Designing a minibinder against a histidine kinase/HSP90-like ATPase domain

An exposed strand edge beside a greasy helix poses two chemical problems at once. The strand's backbone needs precisely placed hydrogen-bond partners, while the helix needs nonpolar cover that accommodates the charges around its rim. Such a site was the subject here, on a histidine kinase/HSP90-like ATPase domain-containing protein from Ignavibacteria.

The target sequence was: MKNGTVSLKLLASEEFQSFFAEVSTIIIEKLIAEPHPGLVEKYREESALLLHELFTNAIIHSASKQVEFTYGVEDDYLTIEMITEGKGFGIKPVNPDGSPGTTIFSPPYSGMAGQNFILHLDNDFEVLCKVENENELTLFRQWRENPSDGNTMPIPEHFGLFIITSLGFDVNYKKMPDGKNIFSIKRNLSSV

The starting binder, 87 residues long, was: MSEEKKEFYRKLFDTILKYAKVLIEFIPPEGDEPGEIVARIPLDEEEIEEFKEDLKKLEEAVEELNKKGVKLKLTVEVEVEEREEER

Computed backbone of the complex, before any changes:
Amino acid sequence: MKNGTVSLKLLASEEFQSFFAEVSTIIIEKLIAEPHPGLVEKYREESALLLHELFTNAIIHSASKQVEFTYGVEDDYLTIEMITEGKGFGIKPVNPDGSPGTTIFSPPYSGMAGQNFILHLDNDFEVLCKVENENELTLFRQWRENPSDGNTMPIPEHFGLFIITSLGFDVNYKKMPDGKNIFSIKRNLSSV
Amino acid sequence: MSEEKKEFYRKLFDTILKYAKVLIEFIPPEGDEPGEIVARIPLDEEEIEEFKEDLKKLEEAVEELNKKGVKLKLTVEVEVEEREEER
């Protein structure tokens, strides 16, 4: 049976960026120390970048309101959930040539199940958003079939999620019936 | 944050992570008031005596931190769950 979880609530404000990153790193270290003591040092460094980008997204999307993060380790997976309120994740596709799209799709994503959208491009990778159902997305990165030769890339709202997927985390988004938004990121600690 | 604060947070989580579902809320400083950490810890009746010892450790850690000039307030809220059919 797994031990308890930790939830952290704080204002999503830039002045608390360092506090969030440092406290969250300590939480993660304590959660992984028993099942994976050899990984503590490695995750101390990788967590700093992950947590910085995660909180930056919280600042952008929560407008200085409270945000909640839940941390857990279960079945060799580290899971972090970011829980916000608001209208939810807007899919703003980037065209395959790198130019910005003009359409934003907000939940519910009615009639879009199974569709993929490009959210971000760099020279070698793309971040895709797959619509699982009208209230759920999976975000992942993949190699580009034809690497860009210097196209202009927009600065998307979700650049931090591109970084998170680049660090090897699986990313899921759900719009809950109670109106909350849950971003769930997780990583298999056994595959490190 | 300062090394003293980091050591305090390590002690805090070393102490409380054995309890099932811990909620931490950070309330930022306001004016001359220090920042506050509110820890909400659900307990079974059997855990109360052990928790009293843990609480002493946390209170001592906060006192030591304040003696070093690092202002921090810790509030611990406990919810003890009772069995429905206790009678």
């Amino acid at each position: 049976m797994k031990n308890g979880t930790v939830s952290l609530k704080l204002l999503a404000s830039e002045e608390f960026q360092s506090f969030f990153a440092e406290v969250s790193t300590i939480i993660i270290e304590k959660l992984i120390a028993e099942p994976h003591p050899g990984l503590v040092e490695k995750y101390r460094e990788e967590s700093a970048l992950l947590l910085h980008e995660l909180f930056t997204n919280a600042i952008i999307h929560s407008a200085s309101k409270q945000v909640e993060f839940t941390y857990g380790v279960e079945d060799d997976y580290l899971t972090i959930e970011m829980i916000t309120e608001g209208k939810g994740f807007g899919i703003k596709p980037v065209n395959p040539d790198g130019s910005p799209g003009t359409t934003i799709f907000s939940p519910p994503y009615s009639g879009m199940a199974g569709q993929n959208f490009i959210l971000h491009l760099d020279n070698d990778f793309e971040v895709l958003c797959k619509v699982e159902n009208e209230n759920e997305l999976t975000l992942f990165r993949q190699w580009r079939e034809n690497p860009s030769d210097g196209n202009t890339m927009p600065i998307p709202e979700h650049f931090g999620l591109f970084i998170i997927t680049s660090l090897g985390f699986d990313v899921n988004y759900k719009k809950m019936p109670d109106g909350k938004n849950i971003f769930s990121i997780k990583r298999n600690l056994s595959s490190v | 944050m300062s090394e003293e604060k980091k050591e305090f947070y390590r002690k805090l989580f070393d102490t409380i992570l054995k309890y099932a579902k811990v909620l931490i809320e950070f309330i930022p400083p306001e004016g001359d008031e220090p920042g506050e950490i509110v820890a909400r810890i659900p307990l079974d009746e059997e855990e109360i005596e052990e928790f009293k010892e843990d609480l002493k450790k946390l209170e001592e850690a906060v006192e030591e931190l304040n003696k070093k000039g690092v202002k921090l307030k810790l509030t611990v809220e406990v919810e003890v769950e009772e069995r429905e059919e206790e009678r």

All structures and binding outcomes came from computer modelling, and none was measured.

In the starting model, the binder's first strand paired with target T5, S7 and K9. Its first helix lay against target F19, V23, I26, I27 and K30, with salt bridges from binder K6 to target E22 and from binder D14 to target K30. Each variant was built on the running best and compared with it, and every replacement was in the binder.

1. The first variant was R10E/A20G. R10, in the first helix, had rested on target I26, and A20, in the loop before the strand, had grazed target N3, G4 and T5. Predicted binding was improved, and both replacements were carried forward. E10 lay against target I26 and K30, G20 made a backbone hydrogen bond with target T5, and binder L17 and V22 picked up target L31 and V6, respectively. An acid probably suited the nearby lysine better, and glycine may have eased the loop into the strand, but their effects were not separated.

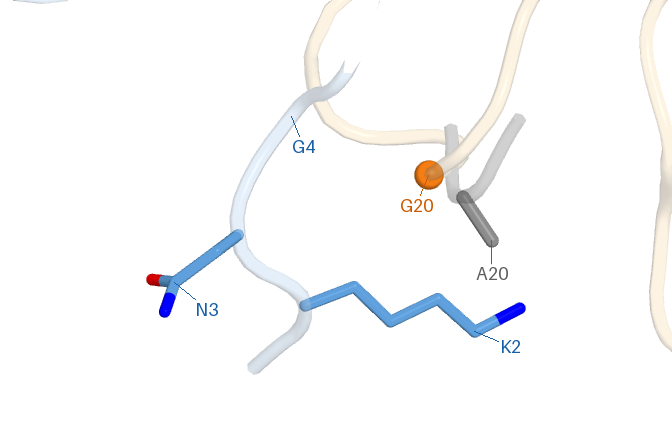
A20G is shown with target K2, N3 and G4, with the old side chain in gray, the new in orange and the target's residues in blue. Dashes in these pictures mark polar contacts in a single prediction; only those that persist from model to model count as bonds in the text.

2. F26L/E47V replaced a strand residue that had covered target F16 and F19, and a second-helix residue that had formed a salt bridge with target K2. The result was a predicted loss. L26 kept its backbone bond to target K9 and touched target L8 and F19, but no longer F16, while V47 made no lasting contact. Either the smaller nonpolar surface or the missing charge pair could have been responsible.

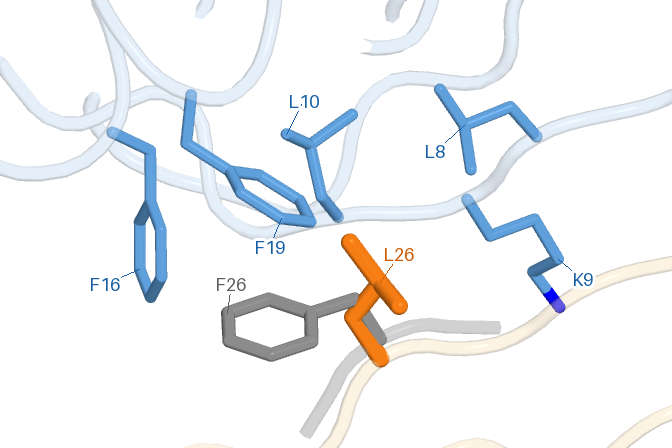
F26L is shown with target L8, K9, L10, F16 and F19.

3. Next came F13Q/E47R. The ring of F13 had sat among target V6, V23 and I27, and E47 had paired with target K2. Predicted binding was sharply reduced, and the model could not place the binder reliably. Plausibly, a polar amide suited that greasy patch poorly, and arginine turned an attraction to lysine into a repulsion.

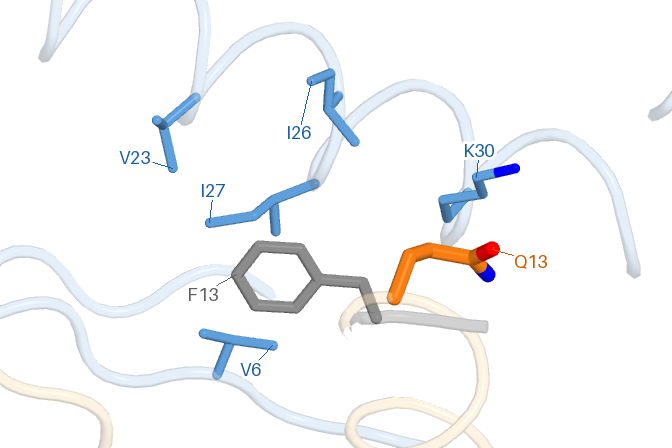
F13Q is overlaid on the earlier design's pose, beside target V6, V23, I26, I27 and K30.

4. In K21F/L23M/E47P, loop residue K21 had only brushed target T5, strand residue L23 had leaned on target S7 and K9, and E47 had bridged to target K2. A large predicted loss followed, with no trustworthy arrangement of the complex. Proline removed the charge and could have distorted the second helix, although the other replacements could not be cleared of blame.

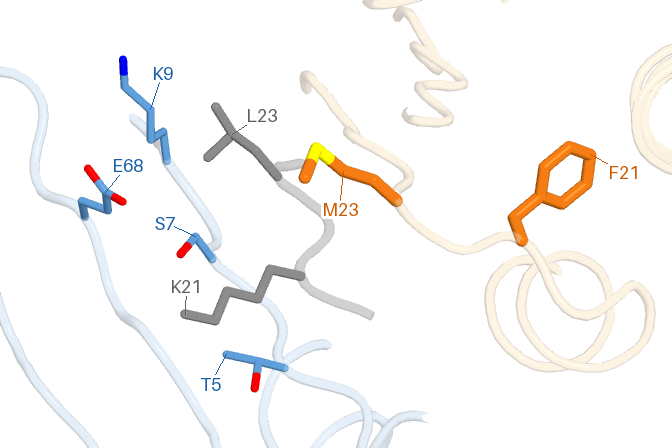
L23M and K21F are overlaid on the earlier design's pose, near target T5, S7, K9 and E68.

5. Y9F/I24H altered both halves of the interface. Y9 had lain against target F19 and V23, while I24 had touched target L8 and made backbone bonds with target S7 and K9. The pair was expected to hurt badly, and the binder's position became uncertain. Histidine, a polar ring replacing a strand-favoring hydrocarbon, seemed the likelier cause, though the loss of the tyrosine hydroxyl was not tested alone.

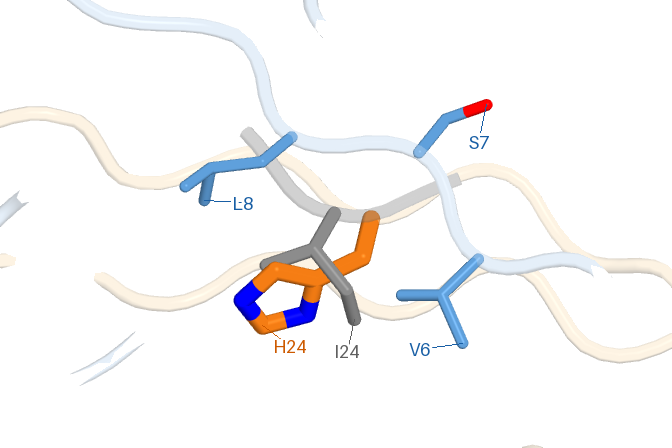
I24H is shown with target V6, S7 and L8.

6. I24F/E25F put adjacent rings on the strand. I24 had contacted target L8, and E25 had lain along target K9 and hydrogen-bonded to target Q66. Predicted binding was greatly reduced. F24 reached target V6 and L8 but lost the backbone bond to target K9, and F25 lost the bond to target Q66. Binder G20 also let go of target T5, suggesting that the added bulk had pried at the strand pairing.

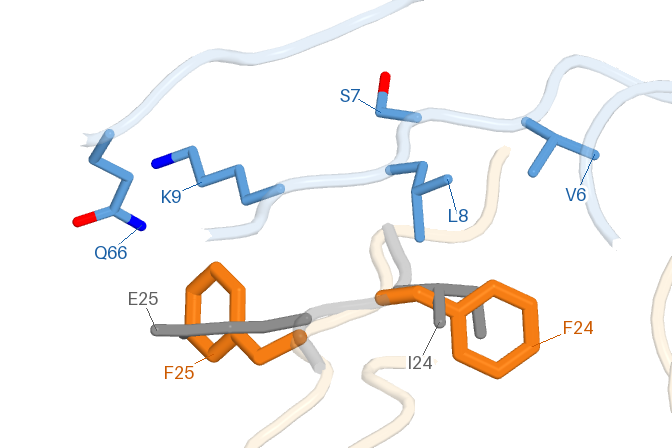
I24F and E25F are shown with target V6, S7, L8, K9 and Q66.

7. With F13V/K21S, the changes fell on the ring that had covered target V6, V23 and I27 and the lysine that had skimmed target T5. This gave a predicted loss. V13 touched target I26, I27 and K30 but left V6 and V23, while S21 remained marginal. Other contacts rearranged, with binder L17 losing target L31 and binder G20 losing target T5. Valine was probably too short to span the patch as phenylalanine had.

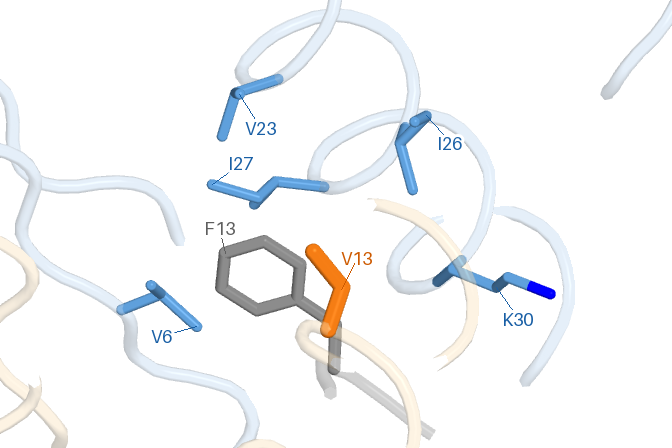
F13V is shown with target V6, V23, I26, I27 and K30.

8. G20L/V22I changed the entry to the strand, where G20 had bonded to the backbone of target T5, and V22 had paired with target T5 and S7 while touching V6. Predicted binding was reduced. L20 gave up the hydrogen bond and only grazed the target, and I22 kept its backbone bonds but lost target V6. This corner appeared to have little use for extra hydrocarbon.

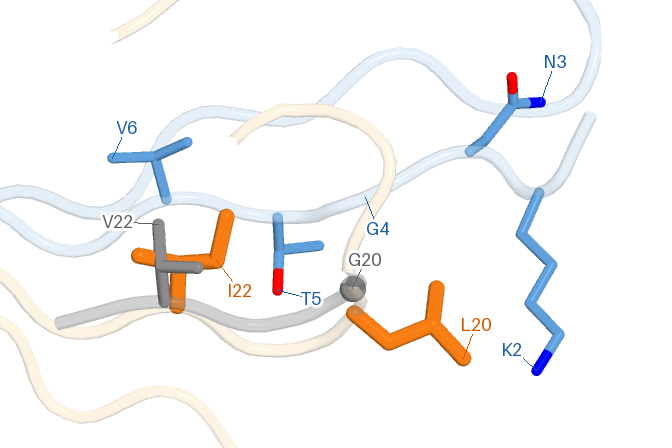
V22I and G20L are shown with target K2, N3, G4, T5 and V6.

9. F13R/E25D replaced the ring among target V6, V23 and I27 and shortened the acid that had reached target K9 and Q66. The predicted loss was large, and no dependable bound structure emerged. Burying a charge in a nonpolar patch would have been costly, and aspartate, which favors strands less than glutamate does, may have added to the damage.

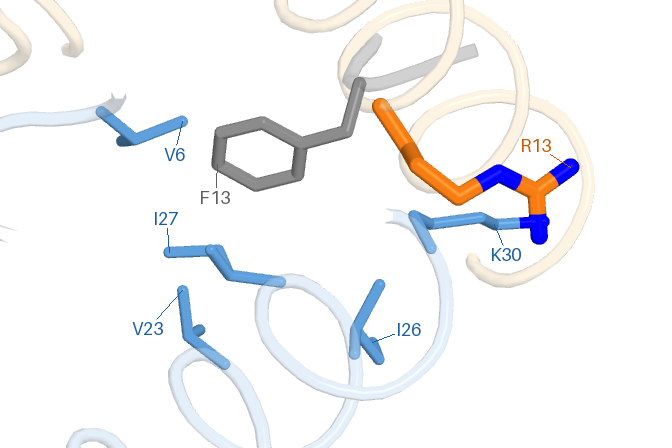
F13R is overlaid on the earlier design's pose, beside target V6, V23, I26, I27 and K30.

10. V22A/I24V trimmed two strand residues, which had touched target V6 and L8, respectively. The combination was expected to help, and it became the running best. Both positions kept their backbone bonds, and V24 still met target L8, although A22 no longer touched target V6. Binder L17 gained target G4, while binder L23 lost target K9. Smaller side chains may have let the strands settle together more comfortably, but neither replacement could be credited alone.

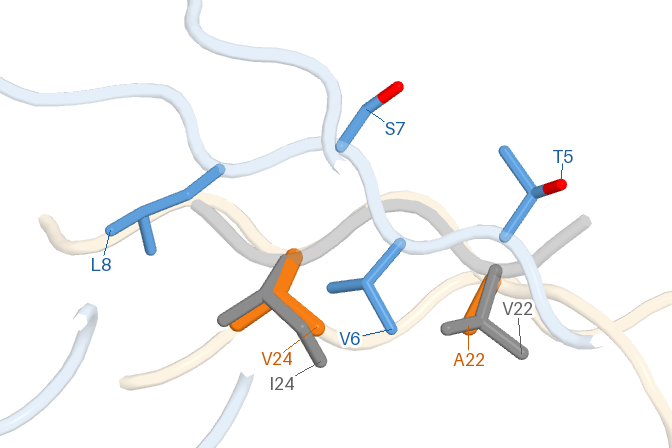
I24V and V22A are shown with target T5, V6, S7 and L8.

11. In K5E/F26Y/R83E, only F26 had held a steady place at the interface, covering target F16 and F19 and bonding to the backbone of target K9. There was a predicted gain, and all three replacements were kept. Y26 preserved those contacts, and neither new glutamate engaged the target. Binder M1 settled on target F19, while the bond from binder G20 to target T5 disappeared. The contacts did not clearly explain the gain.

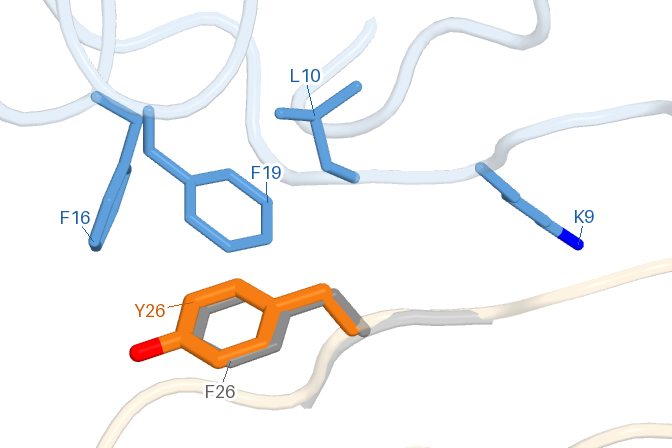
F26Y is shown with target K9, L10, F16 and F19.

12. L17A/K18R/A22K followed. L17 had rested on target V6 and K30, K18 had brushed target K2, and A22 had paired with target T5 and S7. Predicted binding was reduced. Neither A17 nor R18 held a steady contact, whereas K22 kept the backbone bonds and reached target V6. That addition apparently could not make up for removing leucine from between the target's strand and helix.

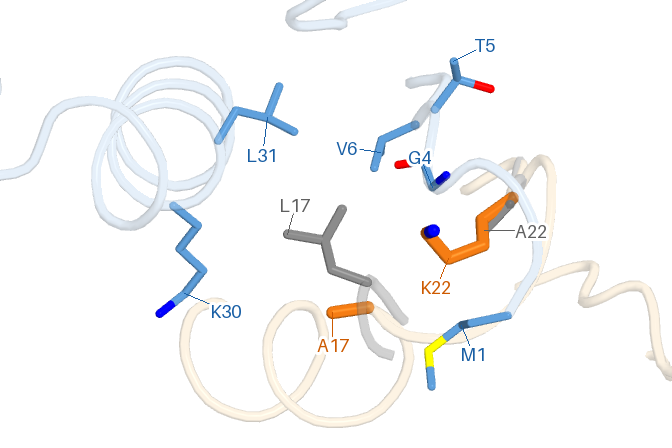
A22K and L17A are shown with target M1, G4, T5, V6, K30 and L31.

13. L23S/D44T replaced a leucine that had lain on target S7 and a loop aspartate that had grazed target K2. Predicted binding was essentially unchanged, so the running best stayed. S23 made only a glancing contact with target S7, T44 had no steady partner, and binder G20 regained its bond to target T5. The original side chains probably contributed little, unless the restored bond masked a cost.

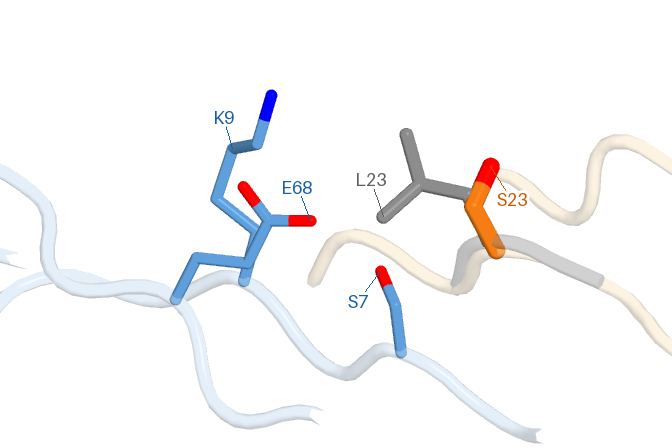
L23S is shown with target S7, K9 and E68.

14. Y9L/A22L placed leucine where Y9 had covered target F19 and V23 and where A22 had paired with target T5 and S7. Together they were expected to hurt severely. L9 retained only target V23, and L22 added target V6 to its backbone pairing. Binder F13 lost target V6, binder E10 lost target K30, and binder M1 lost its hydrogen bond to target E22. Removing the ring, crowding the strand, or both may have unseated the helix.

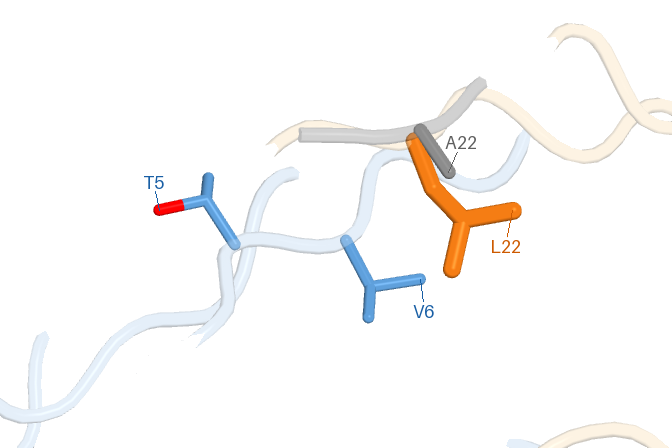
A22L is shown with target T5 and V6.

15. L17M/A22M introduced methionine at the leucine touching target V6 and K30 and at the alanine paired with target T5 and S7. The outcome was a predicted loss. Yet M17 kept its partners and added target L31, while M22 kept its backbone bonds and added target V6. The contacts alone did not account for this, though crowding or the cost of ordering flexible side chains might have.

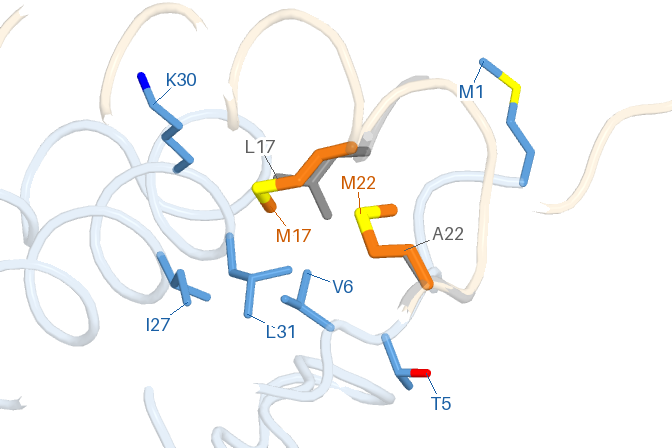
L17M and A22M are shown with target M1, T5, V6, I27, K30 and L31.

The best design overall was variant 11, carrying K5E/R10E/A20G/V22A/I24V/F26Y/R83E. Its predicted binding was greatly improved over the start, and its interface was modelled with confidence.

Its sequence was: MSEEEKEFYEKLFDTILKYGKALVEYIPPEGDEPGEIVARIPLDEEEIEEFKEDLKKLEEAVEELNKKGVKLKLTVEVEVEEEEEER

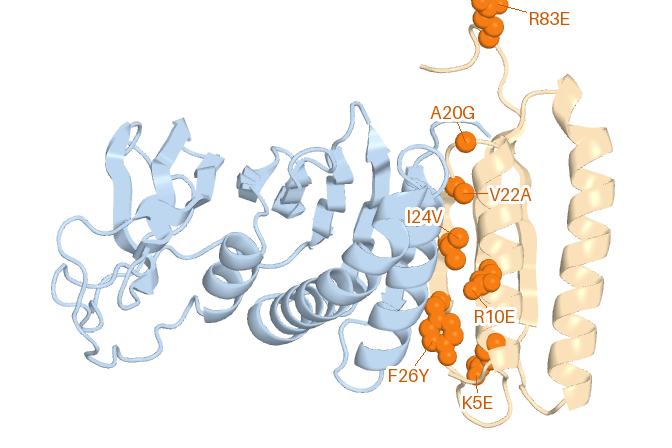
The whole final complex is shown with the target in pale blue, the binder in pale orange and the side chains that differ from the start as orange spheres.

Although replacements were always tested in groups, the predictions favored a consistent picture. The binder's strand needed backbone pairing with target T5, S7 and K9, and did best with compact alanine and valine at binder positions 22 and 24 and glycine at 20. The nonpolar face was best covered by binder Y9 on target F19 and V23, F13 on target V6, V23 and I27, L17 on target V6, and an aromatic ring at 26 on target F16 and F19. Binder position 23 tolerated serine.

Around the rim, the favored design set binder E10 and D14 beside target K30, binder K6 against target E22, binder E25 by target K9 and Q66, and binder E47 against target K2. The predictions argued against small or polar residues at binder position 13, long side chains at 22, rings at 24, and giving up the acids at 25 and 47. They favored broad nonpolar cover on the target's helix and a lean, uncrowded partner for its strand.